# A minibinder against an XdhC/CoxF maturation factor

An arginine stood at one end of this binding site, a long, charged side chain beside a largely nonpolar stretch of helices and a neighbouring Leu-Ile-Pro loop. The target was a xanthine and CO dehydrogenase maturation factor of the XdhC/CoxF family from Paracoccaceae, possibly a single domain of it. The binder was a 70-residue minibinder with three helices.

Target sequence: MVVFGEGPEADGFAMLAAAAGYPVARPDRARPEEIDPRSAVVLFFHDHERELDILTAALDSDAFWIGAQGSRTAHARRCEGLQDRGVAKPAIDRVRGPIGLIPGTRDPRVLSISVLAEIIEAAR

Starting binder: SELTEEEEEEEEELLRKLLRIARIFLARSPALLRTIVDIVENDPEWTSRSSKIFLRAARRVLREYEEAQQ

Folding the sequences together gives this model.
């Protein structure tokens, strides 16, 4: 799994996934040549511009799952930002949001479990 | 103390979702679900009500699986 972002959500998810036996990378930028079809890409950012840079690069990869933390409103703005950068709608539609099987949770631990479950379910 | 009616409905919905999540982990492998339970049980930062509900859900799912193996 490739995890982007800093803070309790990103740290908690990365720790959970690593402890569960998944390979976890936390790079500073998305390198699509290093992201393969068996990879899930997860963003836990609060910086909108850096998030869009990472998403644009990740969408050049064949990752089976690409998702970014945020409300439905934040996701809509994210999709608008990608469109403004010239990203095609089929690529924009690959970005999942809100992420997790319990997207309304305010507990970052439960969010992490919920996102891991979503990725595992999608990998089938 | 007793939960409000709204809080009980939210907790029941959360439990249903957490049972589904536990079953997703189990379907991947029983070892995965056991590992996740160990992480949650042994990490002192997992103290929220939602975390406790997840443990109940996961333990129930594991118990049912283990009984089915007998």
């Amino acid at each position: 799994m490739v995890v982007f972002g800093e803070g309790p959500e990103a740290d908690g998810f990365a720790m959970l996934a690593a402890a569960a036996g998944y390979p976890v990378a936390r790079p500073d930028r998305a390198r699509p040549e290093e992201i393969d079809p068996r990879s899930a890409v997860v963003l836990f950012f609060h910086d909108h511009e850096r998030e869009l840079d990472i998403l644009t690069a990740a969408l050049d990869s064949d990752a089976f799952w690409i998702g970014a933390q945020g409300s439905r409103t934040a996701h809509a703005r994210r999709c608008e930002g990608l469109q403004d950068r010239g990203v095609a709608k089929p690529a924009i539609d690959r970005v999942r949001g809100p992420i997790g099987l319990i997207p309304g949770t305010r507990d970052p631990r439960v969010l992490s479990i919920s996102v891991l479950a979503e990725i595992i379910e999608a990998a089938r | 103390s007793e939960l409000t009616e709204e809080e009980e409905e939210e907790e029941e919905e959360l439990l249903r979702k957490l049972l589904r999540i536990a079953r997703i982990f189990l379907a991947r492998s029983p070892a995965l679900l056991r590992t996740i339970v160990d992480i949650v049980e042994n990490d002192p930062e997992w103290t929220s009500r939602s975390s406790k509900i997840f443990l109940r859900a996961a333990r129930r799912v594991l118990r049912e699986y283990e009984e089915a193996q007998q």

Every structure and binding effect described here was inferred by computation, not observed in an experiment. A script chose the edits, and each mutant was compared with the parent sequence, meaning the best design up to that point.

## Helix 1 and the target's Ile102 loop

Applied to the starting binder, Glu5 to Pro, Lys17 to Tyr and Ser51 to His were together predicted to benefit binding. Lys17 had rested against target Ile102, and the tyrosine kept that contact while extending to Pro103. Position 5 had no steady hold on the target in either form, and His51 gave up the serine's faint contact with target Asp107 and Val110. An aromatic ring suits a nonpolar loop, making Tyr17 a plausible contributor, though it was not tested alone. All three edits entered the parent sequence.

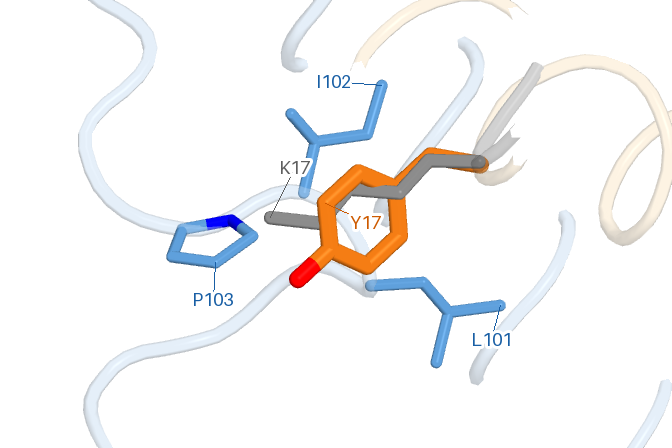
Lys17 to Tyr beside target Leu101, Ile102 and Pro103, with the old side chain in gray, the new one in orange and target residues in blue. Only one of the repeated predictions is pictured each time, with dashes for its possible hydrogen bonds; the text counts only contacts that most of the models share.

With Arg20 to His, Ile24 to Tyr and Ile39 to Leu, the predicted interface was far poorer than the parent's. His20 lost the arginine's salt bridge to target Glu121 and its packing against Leu101. Tyr24 still met Ala117 and Glu121 but traded Ile120 for Leu101, while in helix 2, Leu39 kept target Ala19 and let go of Leu16. The damage could not be assigned to any one edit, and none was kept.

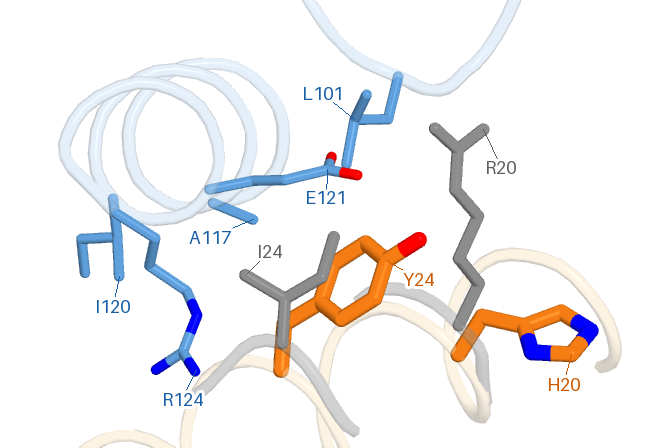
Ile24 to Tyr and Arg20 to His, with target Leu101, Ala117, Ile120 and Glu121.

## The helical face around target Ile113

Once Phe54 to Arg was introduced, the modelled interaction weakened sharply. The phenylalanine in helix 3 had leaned on target Ile113, whereas the arginine only grazed Ile113 and Val110. A new contact between binder Ile36 and target Leu16 did not make up for it. A charged group was probably hard to accommodate in such nonpolar surroundings, and Phe54 stayed.

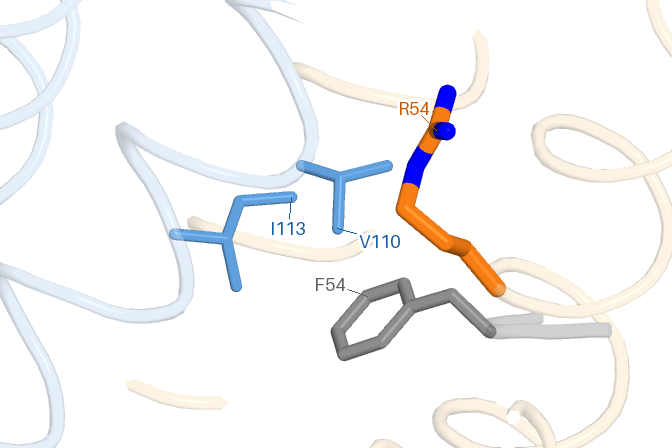
Phe54 to Arg near target Val110 and Ile113.

According to the structural model, Ile36 to Trp decreased binding. This helix 2 isoleucine had only brushed target Ala20, Ile113 and Leu116. The tryptophan packed properly against Ile113, and binder Arg28 gained a hydrogen bond to the backbone of target Ala20. However, binder Ile21 lost target Leu101, and binder Ile39 lost Ala19. The bulky ring seemed to buy its own contact by unsettling others, and the edit was dropped.

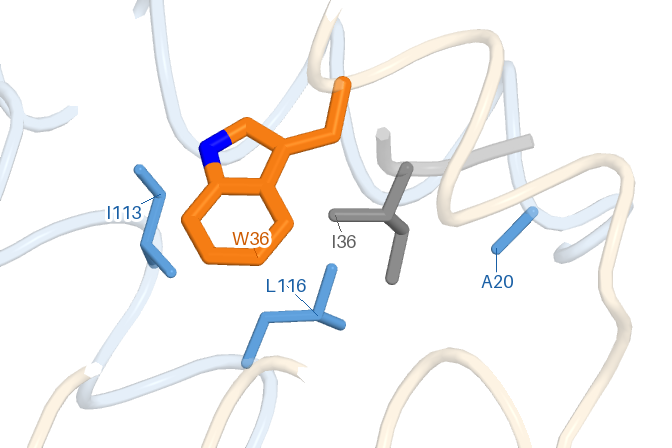
Ile36 to Trp among target Ala20, Ile113 and Leu116.

The mutant combining Ile24 to Lys, Phe25 to Asn and Thr35 to Arg looked, in prediction, like a long step backward. It could not be placed on the target with confidence, so there were no new contacts to read. In the parent, Phe25 had covered target Ile113, Leu116, Ala117 and Ile120, Ile24 had met Ala117, Ile120 and Glu121, and Thr35 had skimmed Ala19 and Ala20. Presenting polar and charged groups to this greasy surface was the likely trouble. The parent sequence stood.

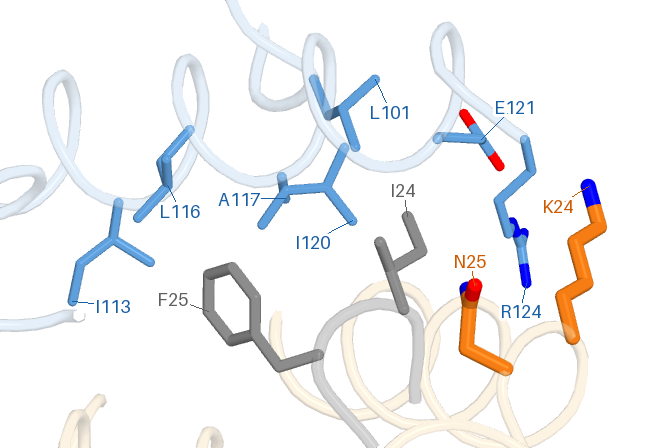
Phe25 to Asn and Ile24 to Lys, laid onto the parent's pose, with target Ile113, Leu116, Ala117, Ile120 and Glu121.

## The N-terminus and the edges of the site

After Glu2 to Pro, the binder was predicted to bind more tightly. Neither residue made steady contact with the target from this N-terminal loop, so the contacts did not explain the gain. Proline may have restrained the start of the chain, but that was conjecture. Pro2 was carried forward.

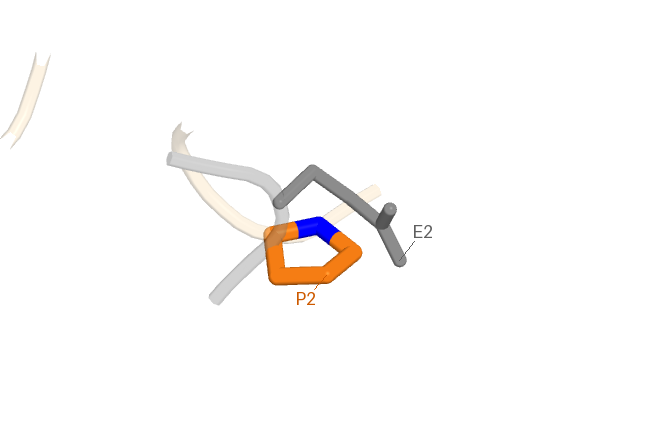
Glu2 to Pro, with no target residue close enough to be drawn.

In this background, Arg20 to Leu was predicted to be neutral for binding. The leucine lost both the salt bridge to target Glu121 and the packing against Leu101. Surface salt bridges compete with water and often contribute little, as seemed true here. That also suggested that losing this bridge was not the main problem in the earlier His20 mutant. Arg20 remained in the parent.

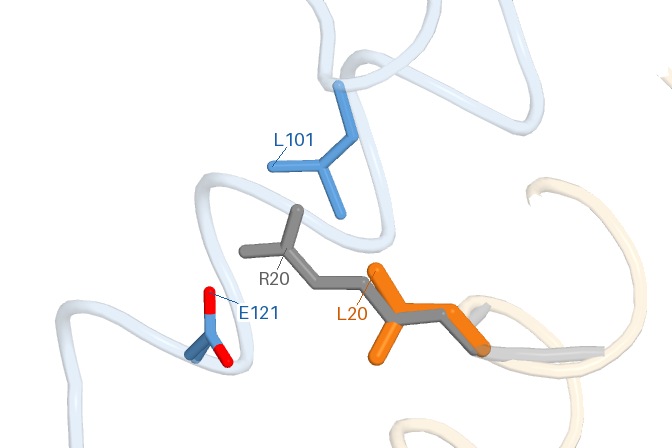
Arg20 to Leu beside target Leu101 and Glu121.

For Glu8 to Arg, Leu18 to Phe and Asp43 to Trp, the computed interface was better than the parent's. Position 8 made no steady target contact before or after. Phe18 kept the leucine's contact with target Ile102 and added Val110. In the loop after helix 2, Asp43 had formed a salt bridge with target Arg109, while the tryptophan packed against that arginine and reached Met15 and Leu16 as well. An indole can lie along an arginine and cover nonpolar neighbours at once. Either ring could have helped, and all three edits joined the parent sequence.

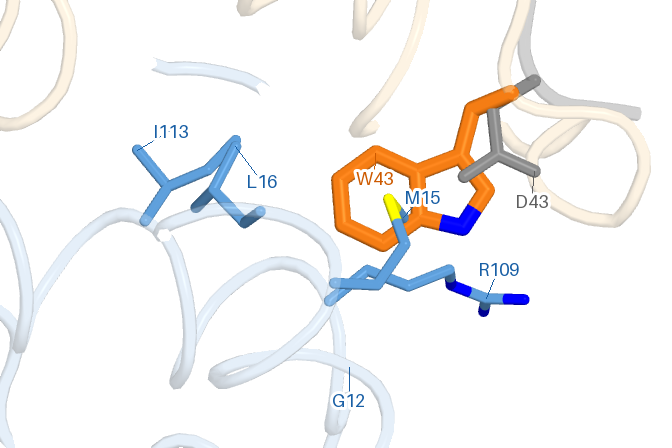
Asp43 to Trp with target Met15, Leu16, Arg109 and Ile113.

When Phe18 to Pro, Leu32 to Ser and Trp46 to Phe were introduced, the predicted interaction became much weaker. Pro18 lost target Ile102 and Val110, and binder Leu14 also came off Ile102, consistent with a proline distorting helix 1. Ser32 lost the leucine's light contact with target Ala20, Tyr22 and Ile120. Phe46 stayed on target Arg109 but no longer reached Ile113. Binder Arg28 gained packing against target Tyr22 and hydrogen bonds to it and the Ala20 backbone, without rescuing the mutant, which was discarded.

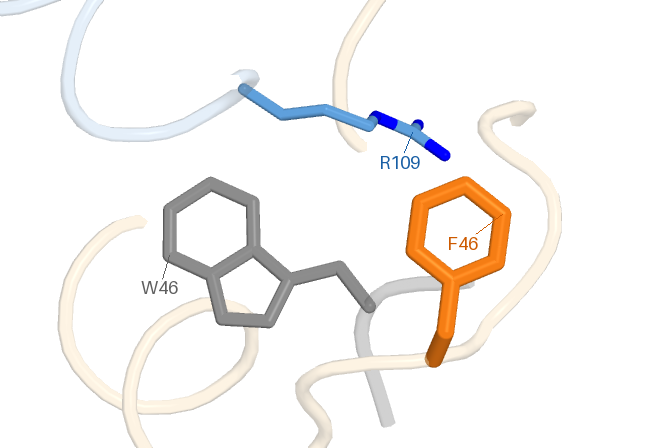
Trp46 to Phe beside target Arg109, with the parent binder laid onto the new pose.

In the model, Leu14 to Ala, Ile24 to Leu and Glu45 to Arg together left binding about the same. Ala14 lost target Ile102, and Leu24 kept Glu121 but not Ala117 or Ile120. By this stage, binder Glu45 met target Arg109 through a backbone hydrogen bond, which survived the charge reversal. These positions appeared to have some latitude, although opposing effects could have cancelled. The parent sequence was unchanged.

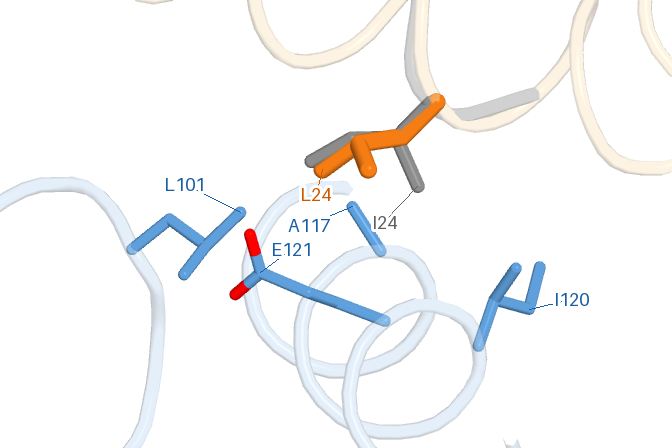
Ile24 to Leu with target Leu101, Ala117, Ile120 and Glu121.

## Aromatic contacts across the site

The mutant carrying Tyr17 to Arg, Phe18 to Tyr and Arg28 to Met came out as a predicted step backward. Arg17 retained target Ile102 and Pro103 and even added a hydrogen bond to the Leu101 backbone. Met28 lay against target Ile120, as the arginine had. Tyr18 held Ile102 but lost Val110, perhaps because its hydroxyl fitted poorly there. That was the visible loss, though not a proven cause, and the edits were set aside.

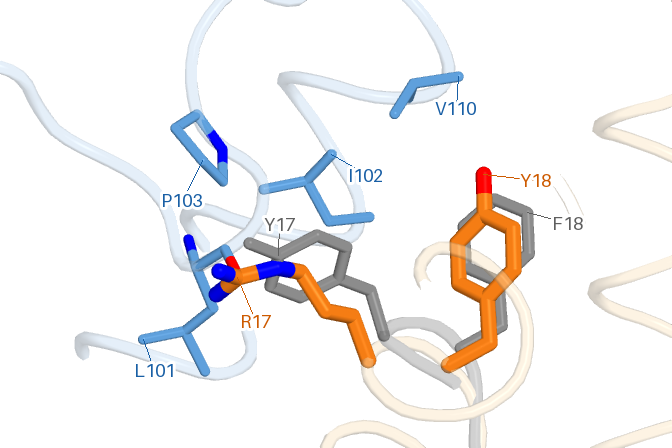
Tyr17 to Arg and Phe18 to Tyr, with target Leu101, Ile102, Pro103 and Val110.

After Phe25 to Trp, Leu32 to Tyr and Trp43 to Tyr, the binder was expected to bind far more loosely. No reliable binding arrangement emerged. In the parent, Phe25 had sat on the target helix from Ile113 to Ile120, Leu32 had lain lightly near Ala20, Tyr22 and Ile120, and Trp43 had covered Met15, Leu16 and Arg109. Larger side chains at 25 and 32 may have crowded the interface, while the smaller ring at 43 may have covered too little. None was retained.

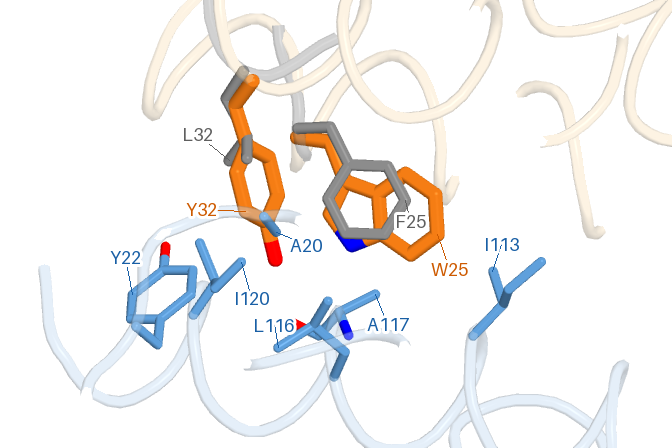
Phe25 to Trp and Leu32 to Tyr, laid onto the parent's pose, with target Ala20, Tyr22, Ile113, Leu116, Ala117 and Ile120.

Applied together, Leu14 to Gln, Tyr17 to Gln and Phe18 to Val were predicted to be detrimental. Gln14 lost target Ile102, Gln17 kept Ile102 but lost Pro103, and the short Val18 lost Val110 and scarcely reached Ile102. Much of helix 1's nonpolar cover over the target loop was gone. Since an earlier mutant had tolerated Ala14, the missing rings were the likelier explanation. The parent kept its residues.

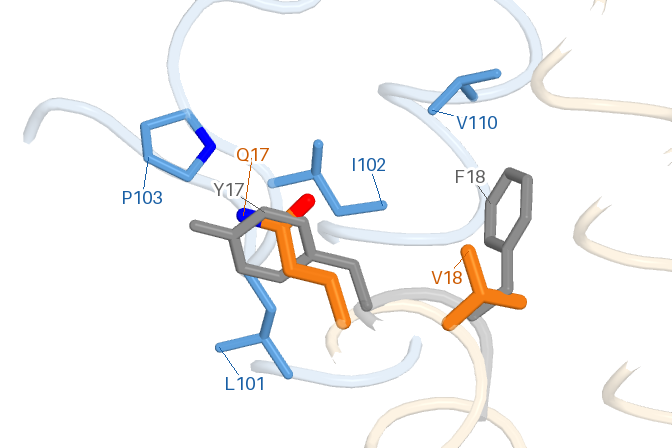
Tyr17 to Gln and Phe18 to Val, with target Leu101, Ile102, Pro103 and Val110.

## Contacts with target Ile120 and Ile113

With Arg28 to Gln, the predicted interface was about equal to the parent's. Glutamine rested on target Ile120 just as arginine, and earlier methionine, had done. The contact apparently relied on the aliphatic stem of the side chain more than on its charge. Arg28 was left in place.

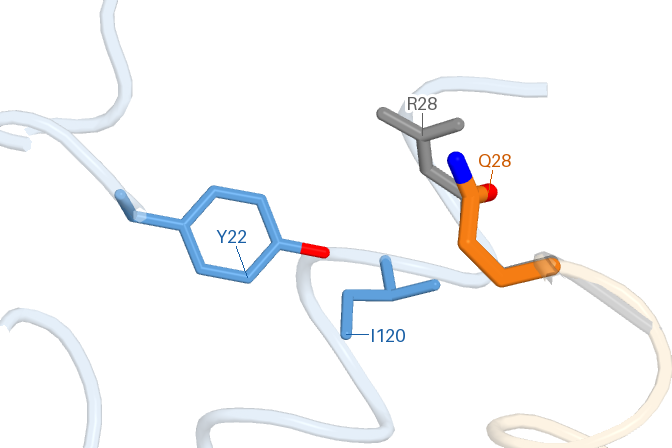
Arg28 to Gln near target Tyr22 and Ile120.

Once Trp46 to Tyr, Phe54 to Glu and Ala58 to Gly were in place, the computed interaction weakened. Tyr46 lost target Ile113 and only brushed Arg109, Glu54 made little contact with Ile113, and binder Trp43 slipped off target Met15. Position 58 had no steady target contact either way, though glycine could have loosened helix 3. A smaller ring at 46 and a charge at 54 both echoed earlier setbacks, but their shares could not be separated. The mutant was not kept.

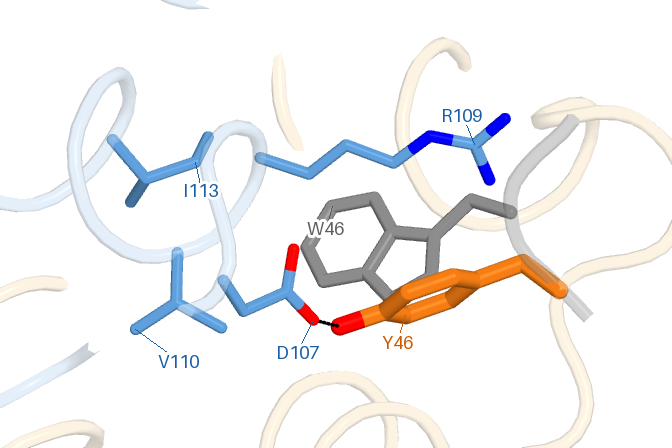
Trp46 to Tyr with target Asp107, Arg109, Val110 and Ile113.

According to the model, Phe54 to Leu left binding essentially unaffected. Leucine made only glancing contact with target Ile113, while binder Leu32 settled against target Ala20. Arginine at 54 had also largely lost Ile113 yet fared much worse, so nonpolar character probably mattered more here than the ring's contact itself. The parent retained Phe54.

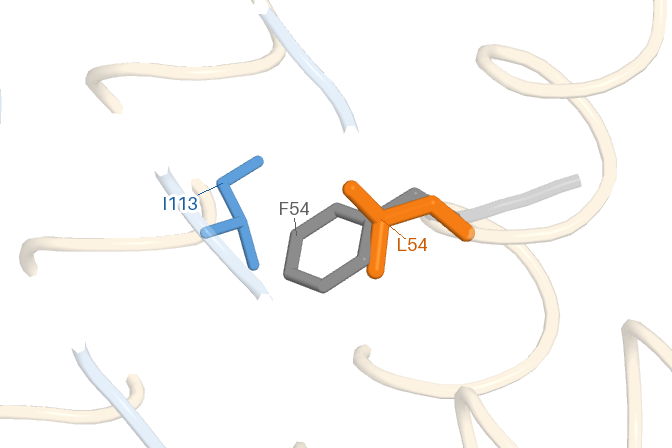
Phe54 to Leu beside target Ile113.

## The assembled interface

The best design overall carried Glu2 to Pro, Glu5 to Pro, Glu8 to Arg, Lys17 to Tyr, Leu18 to Phe, Asp43 to Trp and Ser51 to His. It was predicted to bind far better than the starting binder, with a confidently modelled interface.

Final binder: SPLTPEEREEEEELLRYFLRIARIFLARSPALLRTIVDIVENWPEWTSRSHKIFLRAARRVLREYEEAQQ

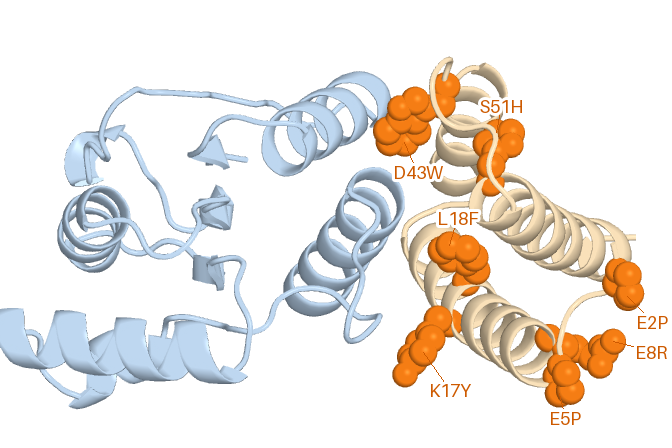
The final complex, with the target in pale blue, the binder in pale orange and side chains that differ from the start as orange spheres.

The predictions favored broad nonpolar coverage of this target. Binder Ile21, Ile24 and Phe25 lay along the target helix from Ile113 to Glu121, with Ile39 against Leu16, Ala19 and Ala20. Tyr17 and Phe18 covered target Ile102, Pro103 and Val110, while Trp43 and Trp46 packed around Arg109 and reached the nonpolar residues beside it. Much of the support for these rings came from combined edits. Position 54 appeared to need a hydrophobic side chain, with Phe or Leu serving about equally. Binder positions 20 and 28 tolerated substitution, as did 14 and 45 within a combined mutant, and the salt bridge to target Glu121 looked dispensable.

The predictions argued against a charge at 54 and tryptophan at 36. Less directly, they also disfavored polar residues at 24 and 25 together, extra bulk at 25 and 32, smaller rings at 43 and 46, and a proline in the middle of helix 1.